Side-chain choices for a minibinder against a VOC family protein

The target is a VOC family protein from Thermoleophilia bacterium.

Target sequence: MSHARGRILSGVVDHVGIRVADLPASRRLYEAALAELGFSVQSEGEFEGDAYVLIGRDGGDDFALHSVGTKAGRDRVTTGAHIAFVASDDGAVERWHAAAVRHGATDNGAPGLRPEYSGRYFAAFVLDLDGNNVEAVFQR

Starting binder: MSVVVRMEEEDAREFIAELARELGVPVDFFGFPPNIKIRKLELVFYEGGSLDFYVETEEGVYVFEVRIKPEARERVRRMLEEAERRSR

The two are predicted to dock like this:
């Protein structure tokens, strides 16, 4: 039995947020790439002057992009993070990777099996616009 | 009220592994490479269920935000309160 174990949607975690330097550009990247995994922008707005975009499924708020603010704790861009999204099959991983690169991400691991993780781990990696390692994965 | 946990070096590495198990996520969920030297960990857990990570490493600062499901918030809060008391 192959189970996709999503790194964002596993255990007791139901939301992940990051801060980005260029929210419009990052939104274009993430919206296009995550559409291949069944996500879409669900809402957007402002909180205490800092813009945000919520991305999820069916009214969910699984993932957030926030602009960098000036208040302490909100004044640093997220960089170096490792964020993994669950895909429905190998083809979705491939389409996700292509869409991400097309919209400005840097290739960081072409779609393929990762036997060093498991014999059923098919994944791709990109660096987003702020240097975060973003992964789409399907576990057969 | 928020709960603040601060740890350094080896204590931080051990706690991150324990926390990952408690949250049901893999250790690399937090984004920094395995074996990176951690200098300082700060976690802030808010009443609304948000958990903010601030991790200083030899290669930089990693900032990450998650939200804990309502049914697990009290258990996570207690874990973090105990961790704060043990971190002397």

Nothing here rests on measurement; all structures and binding effects are predictions.

Problem. How does L23V + K69E, in the binder's first helix and a loop, compare with the starting design?

Solution. The variant is predicted to weaken binding, so the starting design remains the current lead. Leu23 rests against the target's Val12 and Val13, whereas the shorter valine reaches only Val12. Glu69 loses the lysine's hydrogen bond to the target's Gly11 backbone and its contact with Asp14, which may repel an acidic neighbor. Either replacement could be responsible.

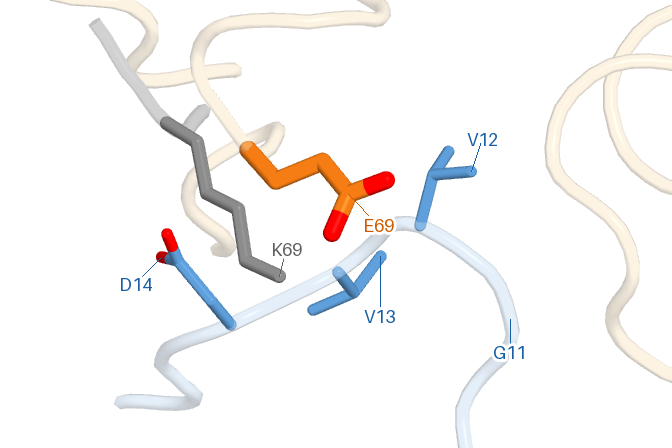
K69E beside target Gly11, Val12, Val13 and Asp14, with the old side chain gray, the new one orange and target residues blue. These views use one predicted model apiece and draw its polar contacts as dashes; the text counts only contacts that most of the models share.

Problem. What does E65V do in the binder's fourth strand?

Solution. Predicted binding weakens, and the variant is dropped. The backbone hydrogen bond to the target's Gly17 survives, while close contact shifts from Gly17 to His66. Although binder Asp52 gains a salt bridge to target Arg19, a nonpolar side chain may suit these polar surroundings less well.

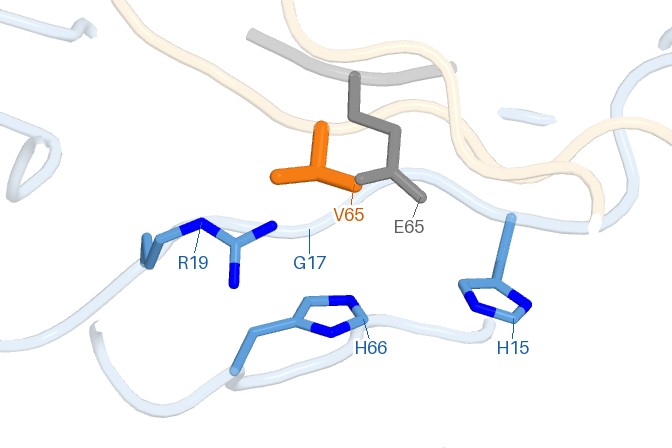
E65V with target His15, Gly17, Arg19 and His66.

Problem. What follows from E22R + V25G, in the first helix and the following loop?

Solution. This pair is predicted to weaken binding and is not kept. Glu22 only grazes the target's Val12, and Val25 lies against its Ser10; neither new residue holds a lasting contact. Glycine may also loosen the loop, but the two effects cannot be separated.

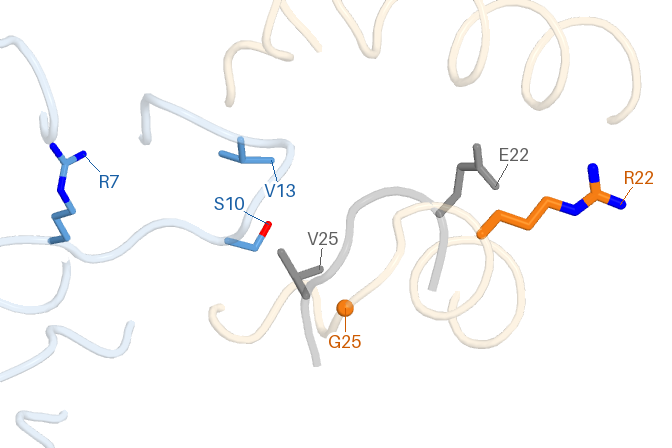
E22R + V25G with target Arg7, Ser10 and Val13.

Problem. How does V61D + F64I, both in the fourth strand, fare?

Solution. The variant is predicted to strengthen binding and becomes the current lead. Phe64 merely brushes the target's Gly17 and Ala81, while isoleucine settles against its Val16, plausibly a better hydrophobic fit. Binder Asp61, like the valine before it, makes only faint contact, and binder Tyr54 gains a hydrogen bond to target Arg76. Neither replacement can take sole credit.

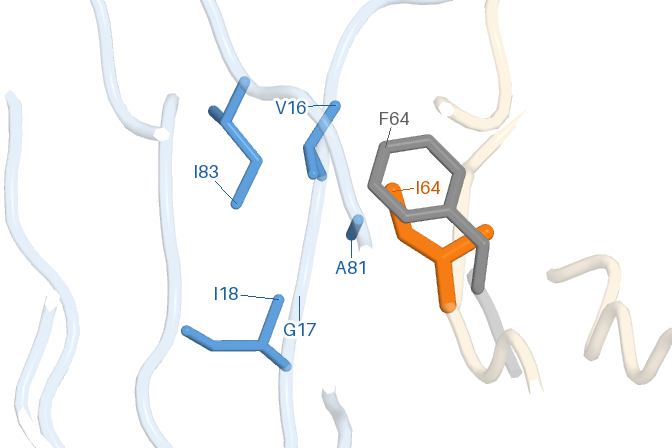
F64I with target Val16, Gly17, Ile18, Ala81 and Ile83.

Problem. What happens with Y62N, in the same strand?

Solution. Predicted binding strengthens, making this variant the current lead. Tyrosine skims the target's Thr79 and Gly80, whereas asparagine hydrogen-bonds to the Thr79 backbone. A short amide seems better matched to this loop than a bulky ring. Elsewhere, binder Phe29 gains backbone bonding to target His82 and binder Ile68 meets target Val12, though Tyr54 loses its bond to Arg76.

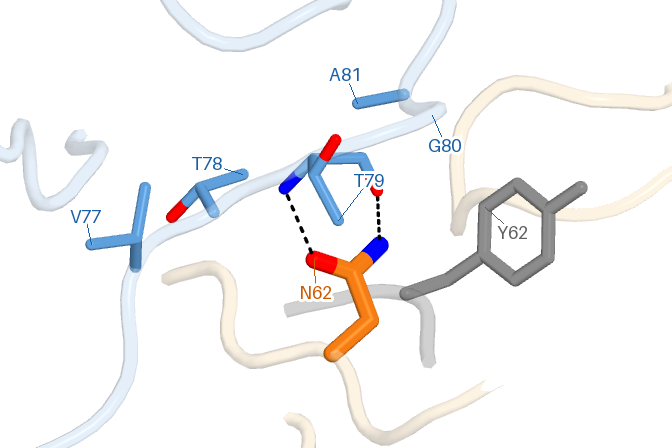
Y62N beside the target loop from Val77 to Ala81.

Problem. What is the effect of V25M + R67K, in a loop and the fourth strand?

Solution. The pair is predicted to weaken binding greatly and is discarded. Met25 reaches the target's Val13, which valine only grazes. Lys67 keeps the backbone bonds to target Asp14 and His15 but loses arginine's salt bridges to target Asp14 and Asp61. Arginine's broad charged group probably spans these acids better, although methionine may share the blame.

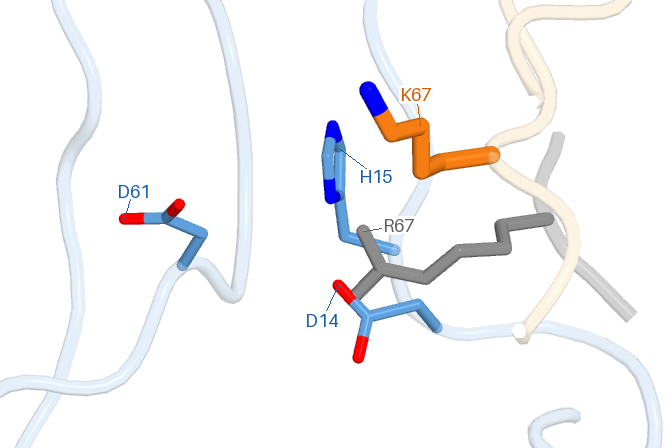
R67K with target Asp14, His15 and Asp61.

Problem. How does the binder respond to P26A + D28L, in the loop after its first helix?

Solution. A large weakening of binding is predicted, and the current lead stands. Pro26 and Asp28 both sit against the target's His82, with Asp28 also hydrogen-bonding to it. Alanine makes no lasting contact, and leucine moves to target Val16 and Ile83. That hydrophobic contact apparently cannot make up for releasing His82, though neither replacement is isolated here.

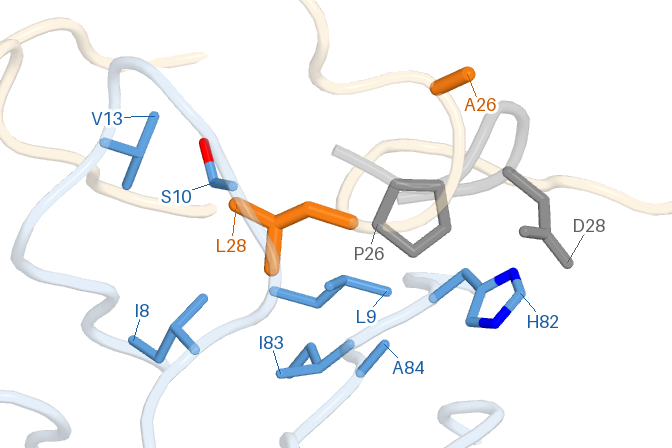
P26A + D28L, with the old binder laid onto the new pose, near target Val13, His82 and Ile83.

Problem. What does E65D do in the fourth strand?

Solution. Predicted binding is essentially unchanged, so the current lead stays. Both acids make the same backbone bond to the target's Gly17. Taken with E65V, this suggests that polarity or charge matters more here than length.

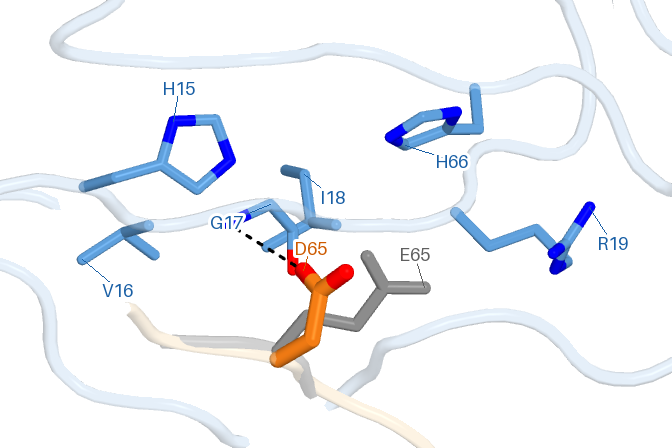
E65D with target His15, Gly17, Arg19 and His66.

Problem. How does the neighboring replacement V66L compare?

Solution. It leaves predicted binding about level and is not adopted. Leucine keeps valine's contact with the target's Val13 and adds Val16, but binder Ile64 loses Val16 and Ile18. The two side chains may simply be trading the same hydrophobic space.

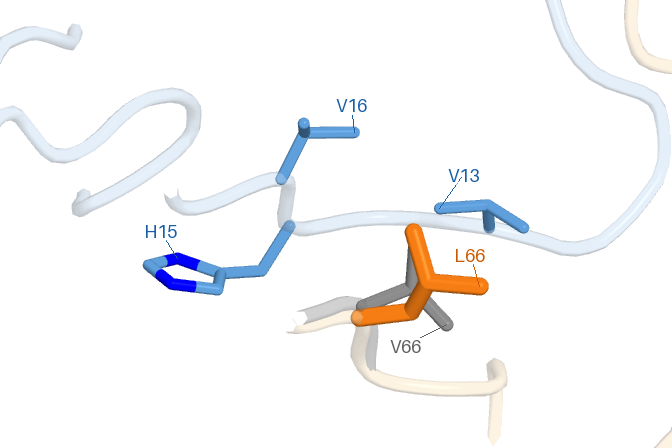
V66L with target Val13, His15 and Val16.

Problem. What comes of I68D, at the end of the fourth strand?

Solution. It is predicted to weaken binding severely and is rejected. Isoleucine lies against the target's Val12; with aspartate, no reliable bound arrangement emerges, so its contacts are unknown. Placing a charge against a hydrophobic residue is a plausible cause.

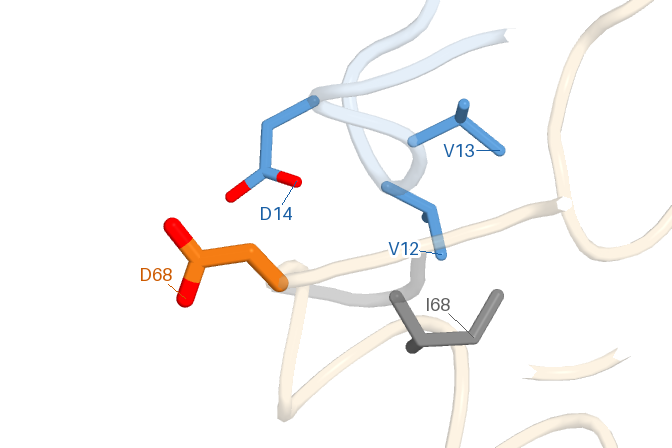
I68D, laid onto the earlier design's pose, with target Val12, Val13 and Asp14.

Problem. What does the loop replacement P26I do?

Solution. Predicted binding weakens sharply, and the variant is set aside. Proline's contact with the target's His82 gives way to a glancing one with Arg7, and binder Asp28 loses its hydrogen bond to His82. Since the alanine variant also loses these contacts, proline's rigid ring probably holds the loop in position.

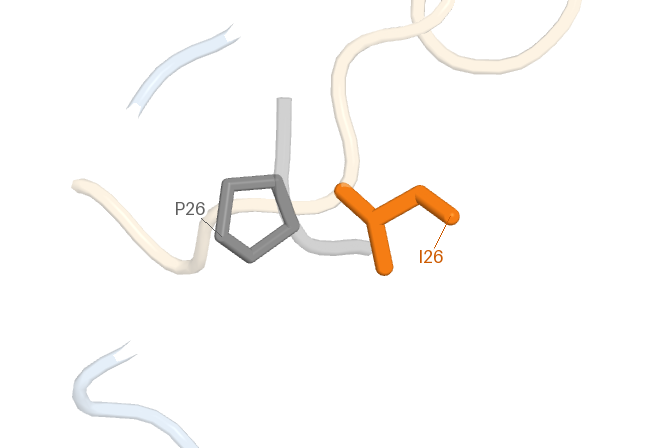
P26I, with the old binder laid onto the new pose and no target residue near enough to draw.

Problem. How does L23H, in the first helix, fare?

Solution. Binding is predicted to weaken greatly, so the current lead is retained. Leucine covers the target's Val12 and Val13 and makes a backbone hydrogen bond to Ser10; histidine only brushes Val12. Binder Pro26 and Asp28 lose contacts with target His82 too. A polar ring seems ill suited to this hydrophobic patch.

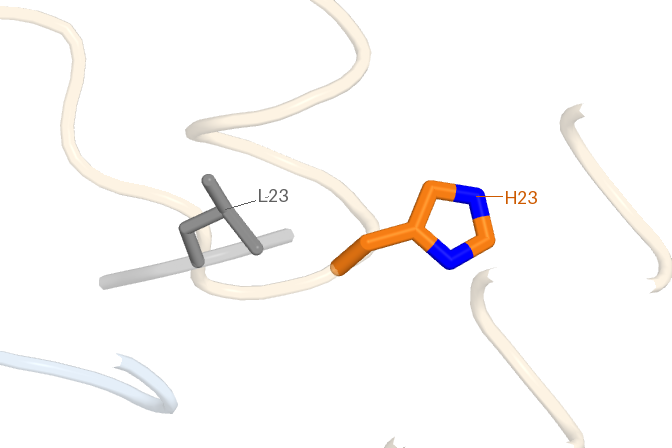
L23H, with the old binder laid onto the new pose and no target residue near enough to draw.

Problem. What is the result of the loop replacement F29W?

Solution. The prediction is much weaker binding, and the variant goes no further. Phenylalanine contacts the target's Val16 and bonds through its backbone to His82. Tryptophan gives up both for target Ile8 and Val13, suggesting that its larger ring cannot sit in the same place.

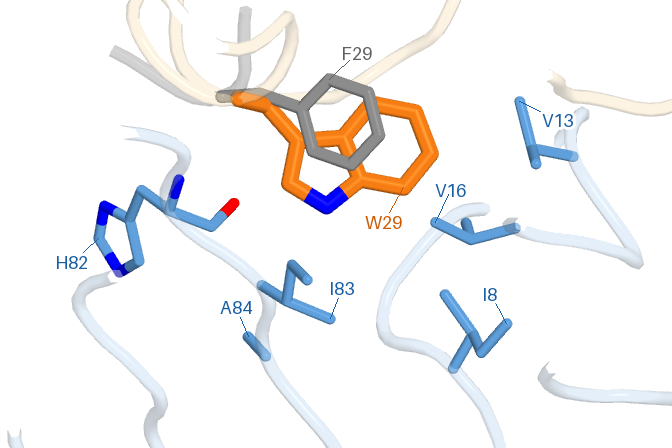
F29W with target Ile8, Val13, Val16 and His82.

Problem. What does A72W do in the second helix?

Solution. Little change in binding is predicted, and the current lead stays. Tryptophan keeps alanine's contact with the target's Val12 and adds a hydrogen bond to the Gly11 backbone. Binder Leu23 loses Val12, however, which may cancel the gain.

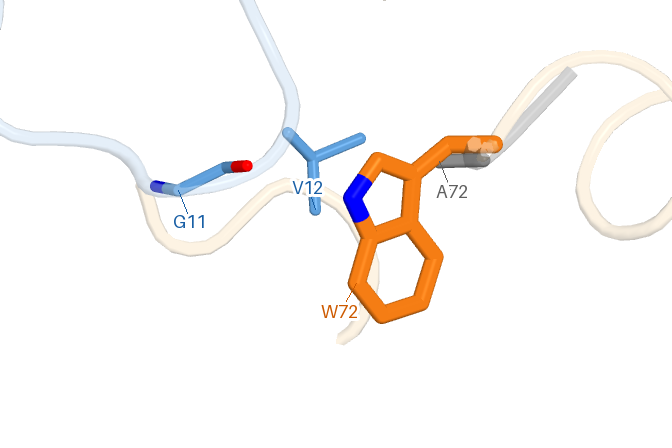
A72W with target Gly11 and Val12.

Problem. How does F29I + P70K, in a loop and the second helix, compare?

Solution. This variant is predicted to weaken binding and is dropped. Ile29 loses the target's Val16 and the backbone bond to His82, only skimming Ala81 and His82. Lys70 loses proline's faint contact with target Asp14. Alongside F29W, this hints that phenylalanine's shape matters, though P70K may contribute.

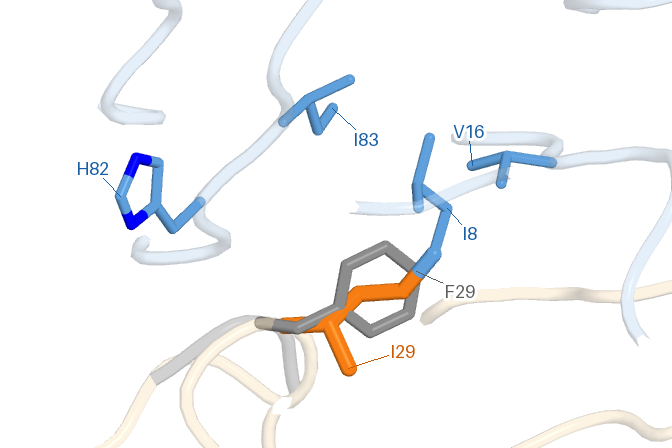
F29I with target Ile8, Val16, His82 and Ile83.

Problem. What happens with R75Y, in the second helix?

Solution. Predicted binding hardly moves, so the replacement is not kept. Arginine grazes the target's Val12 and tyrosine makes no lasting contact, suggesting a position at the fringe of the interface.

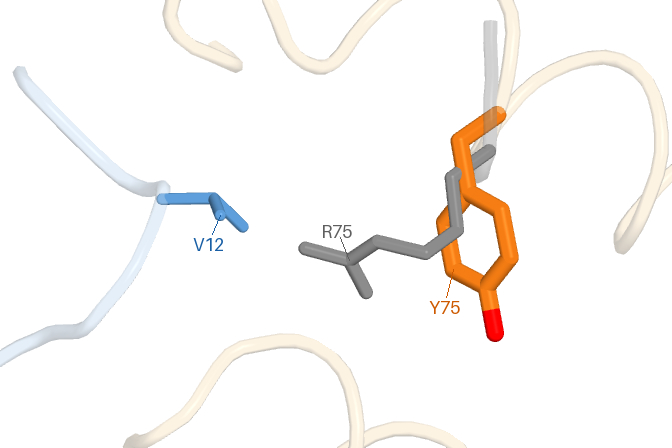
R75Y with target Val12.

Problem. What is the effect of I64Q, in the fourth strand?

Solution. Weaker binding is predicted, and isoleucine stays. It nestles against the target's Val16 and Ile18, while glutamine, much like the original phenylalanine, makes only glancing contacts. The site seems to favor a compact, branched hydrophobic side chain.

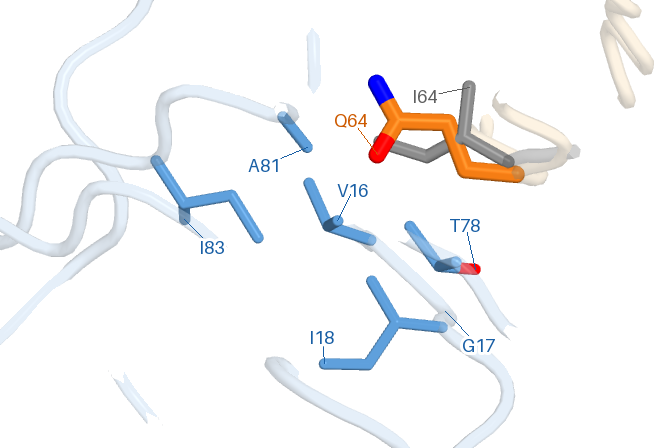
I64Q with target Val16, Gly17, Ile18, Thr78 and Ala81.

Problem. What does G24E do, just after the first helix?

Solution. It is predicted to strengthen binding and becomes the current lead. Glycine only brushes the target's Leu9 and Ser10, whereas Glu24 hydrogen-bonds to the Gly11 backbone and lies against Val12. These additions apparently outweigh the Val12 contacts lost by binder Leu23 and Ala72.

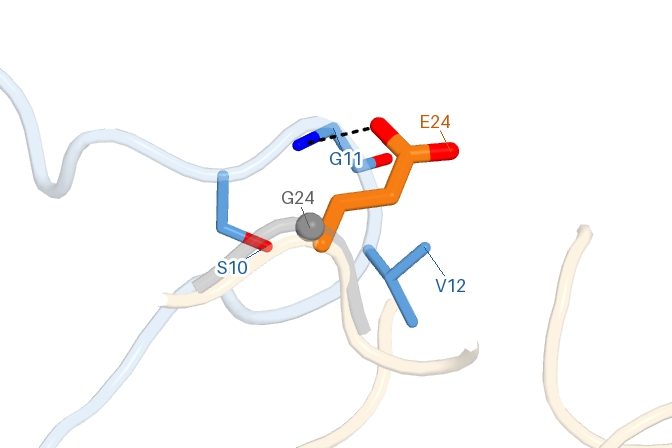
G24E with target Ser10, Gly11 and Val12.

The best design overall carries G24E + V61D + Y62N + F64I. It is predicted to bind far more strongly than the starting design, with a confidently modelled interface in which binder Asp61 now forms a salt bridge to target Arg76.

Final binder: MSVVVRMEEEDAREFIAELARELEVPVDFFGFPPNIKIRKLELVFYEGGSLDFYVETEEGDNVIEVRIKPEARERVRRMLEEAERRSR

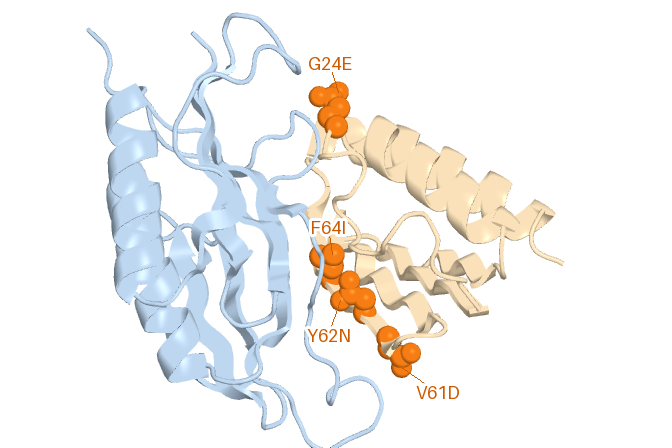
The whole final complex, with the target pale blue, the binder pale orange and side chains that differ from the start as orange spheres.

For this target, the predictions favor a binder strand that pairs with the backbone from Asp14 to Gly17. Along it, they favor binder Asn62 for the target's Thr79 backbone, Ile64 for Val16, an acid at 65, valine or leucine at 66 for Val13, and Ile68 for Val12. Binder Arg67, facing target Asp14 and Asp61, and Lys69, beside Gly11 and Asp14, also look worth keeping, though each is replaced only as part of a pair.

The binder's first helix and following loop supply the rest: Leu23 against target Val13, Glu24 at Gly11 and Val12, Pro26 and Asp28 holding His82, and Phe29 against Val16. The predictions disfavor polar or charged side chains at binder positions 23, 64 and 68, valine at 65, and replacing Pro26 or Phe29, while added bulk at 72 or an aromatic ring at 75 brings no expected gain.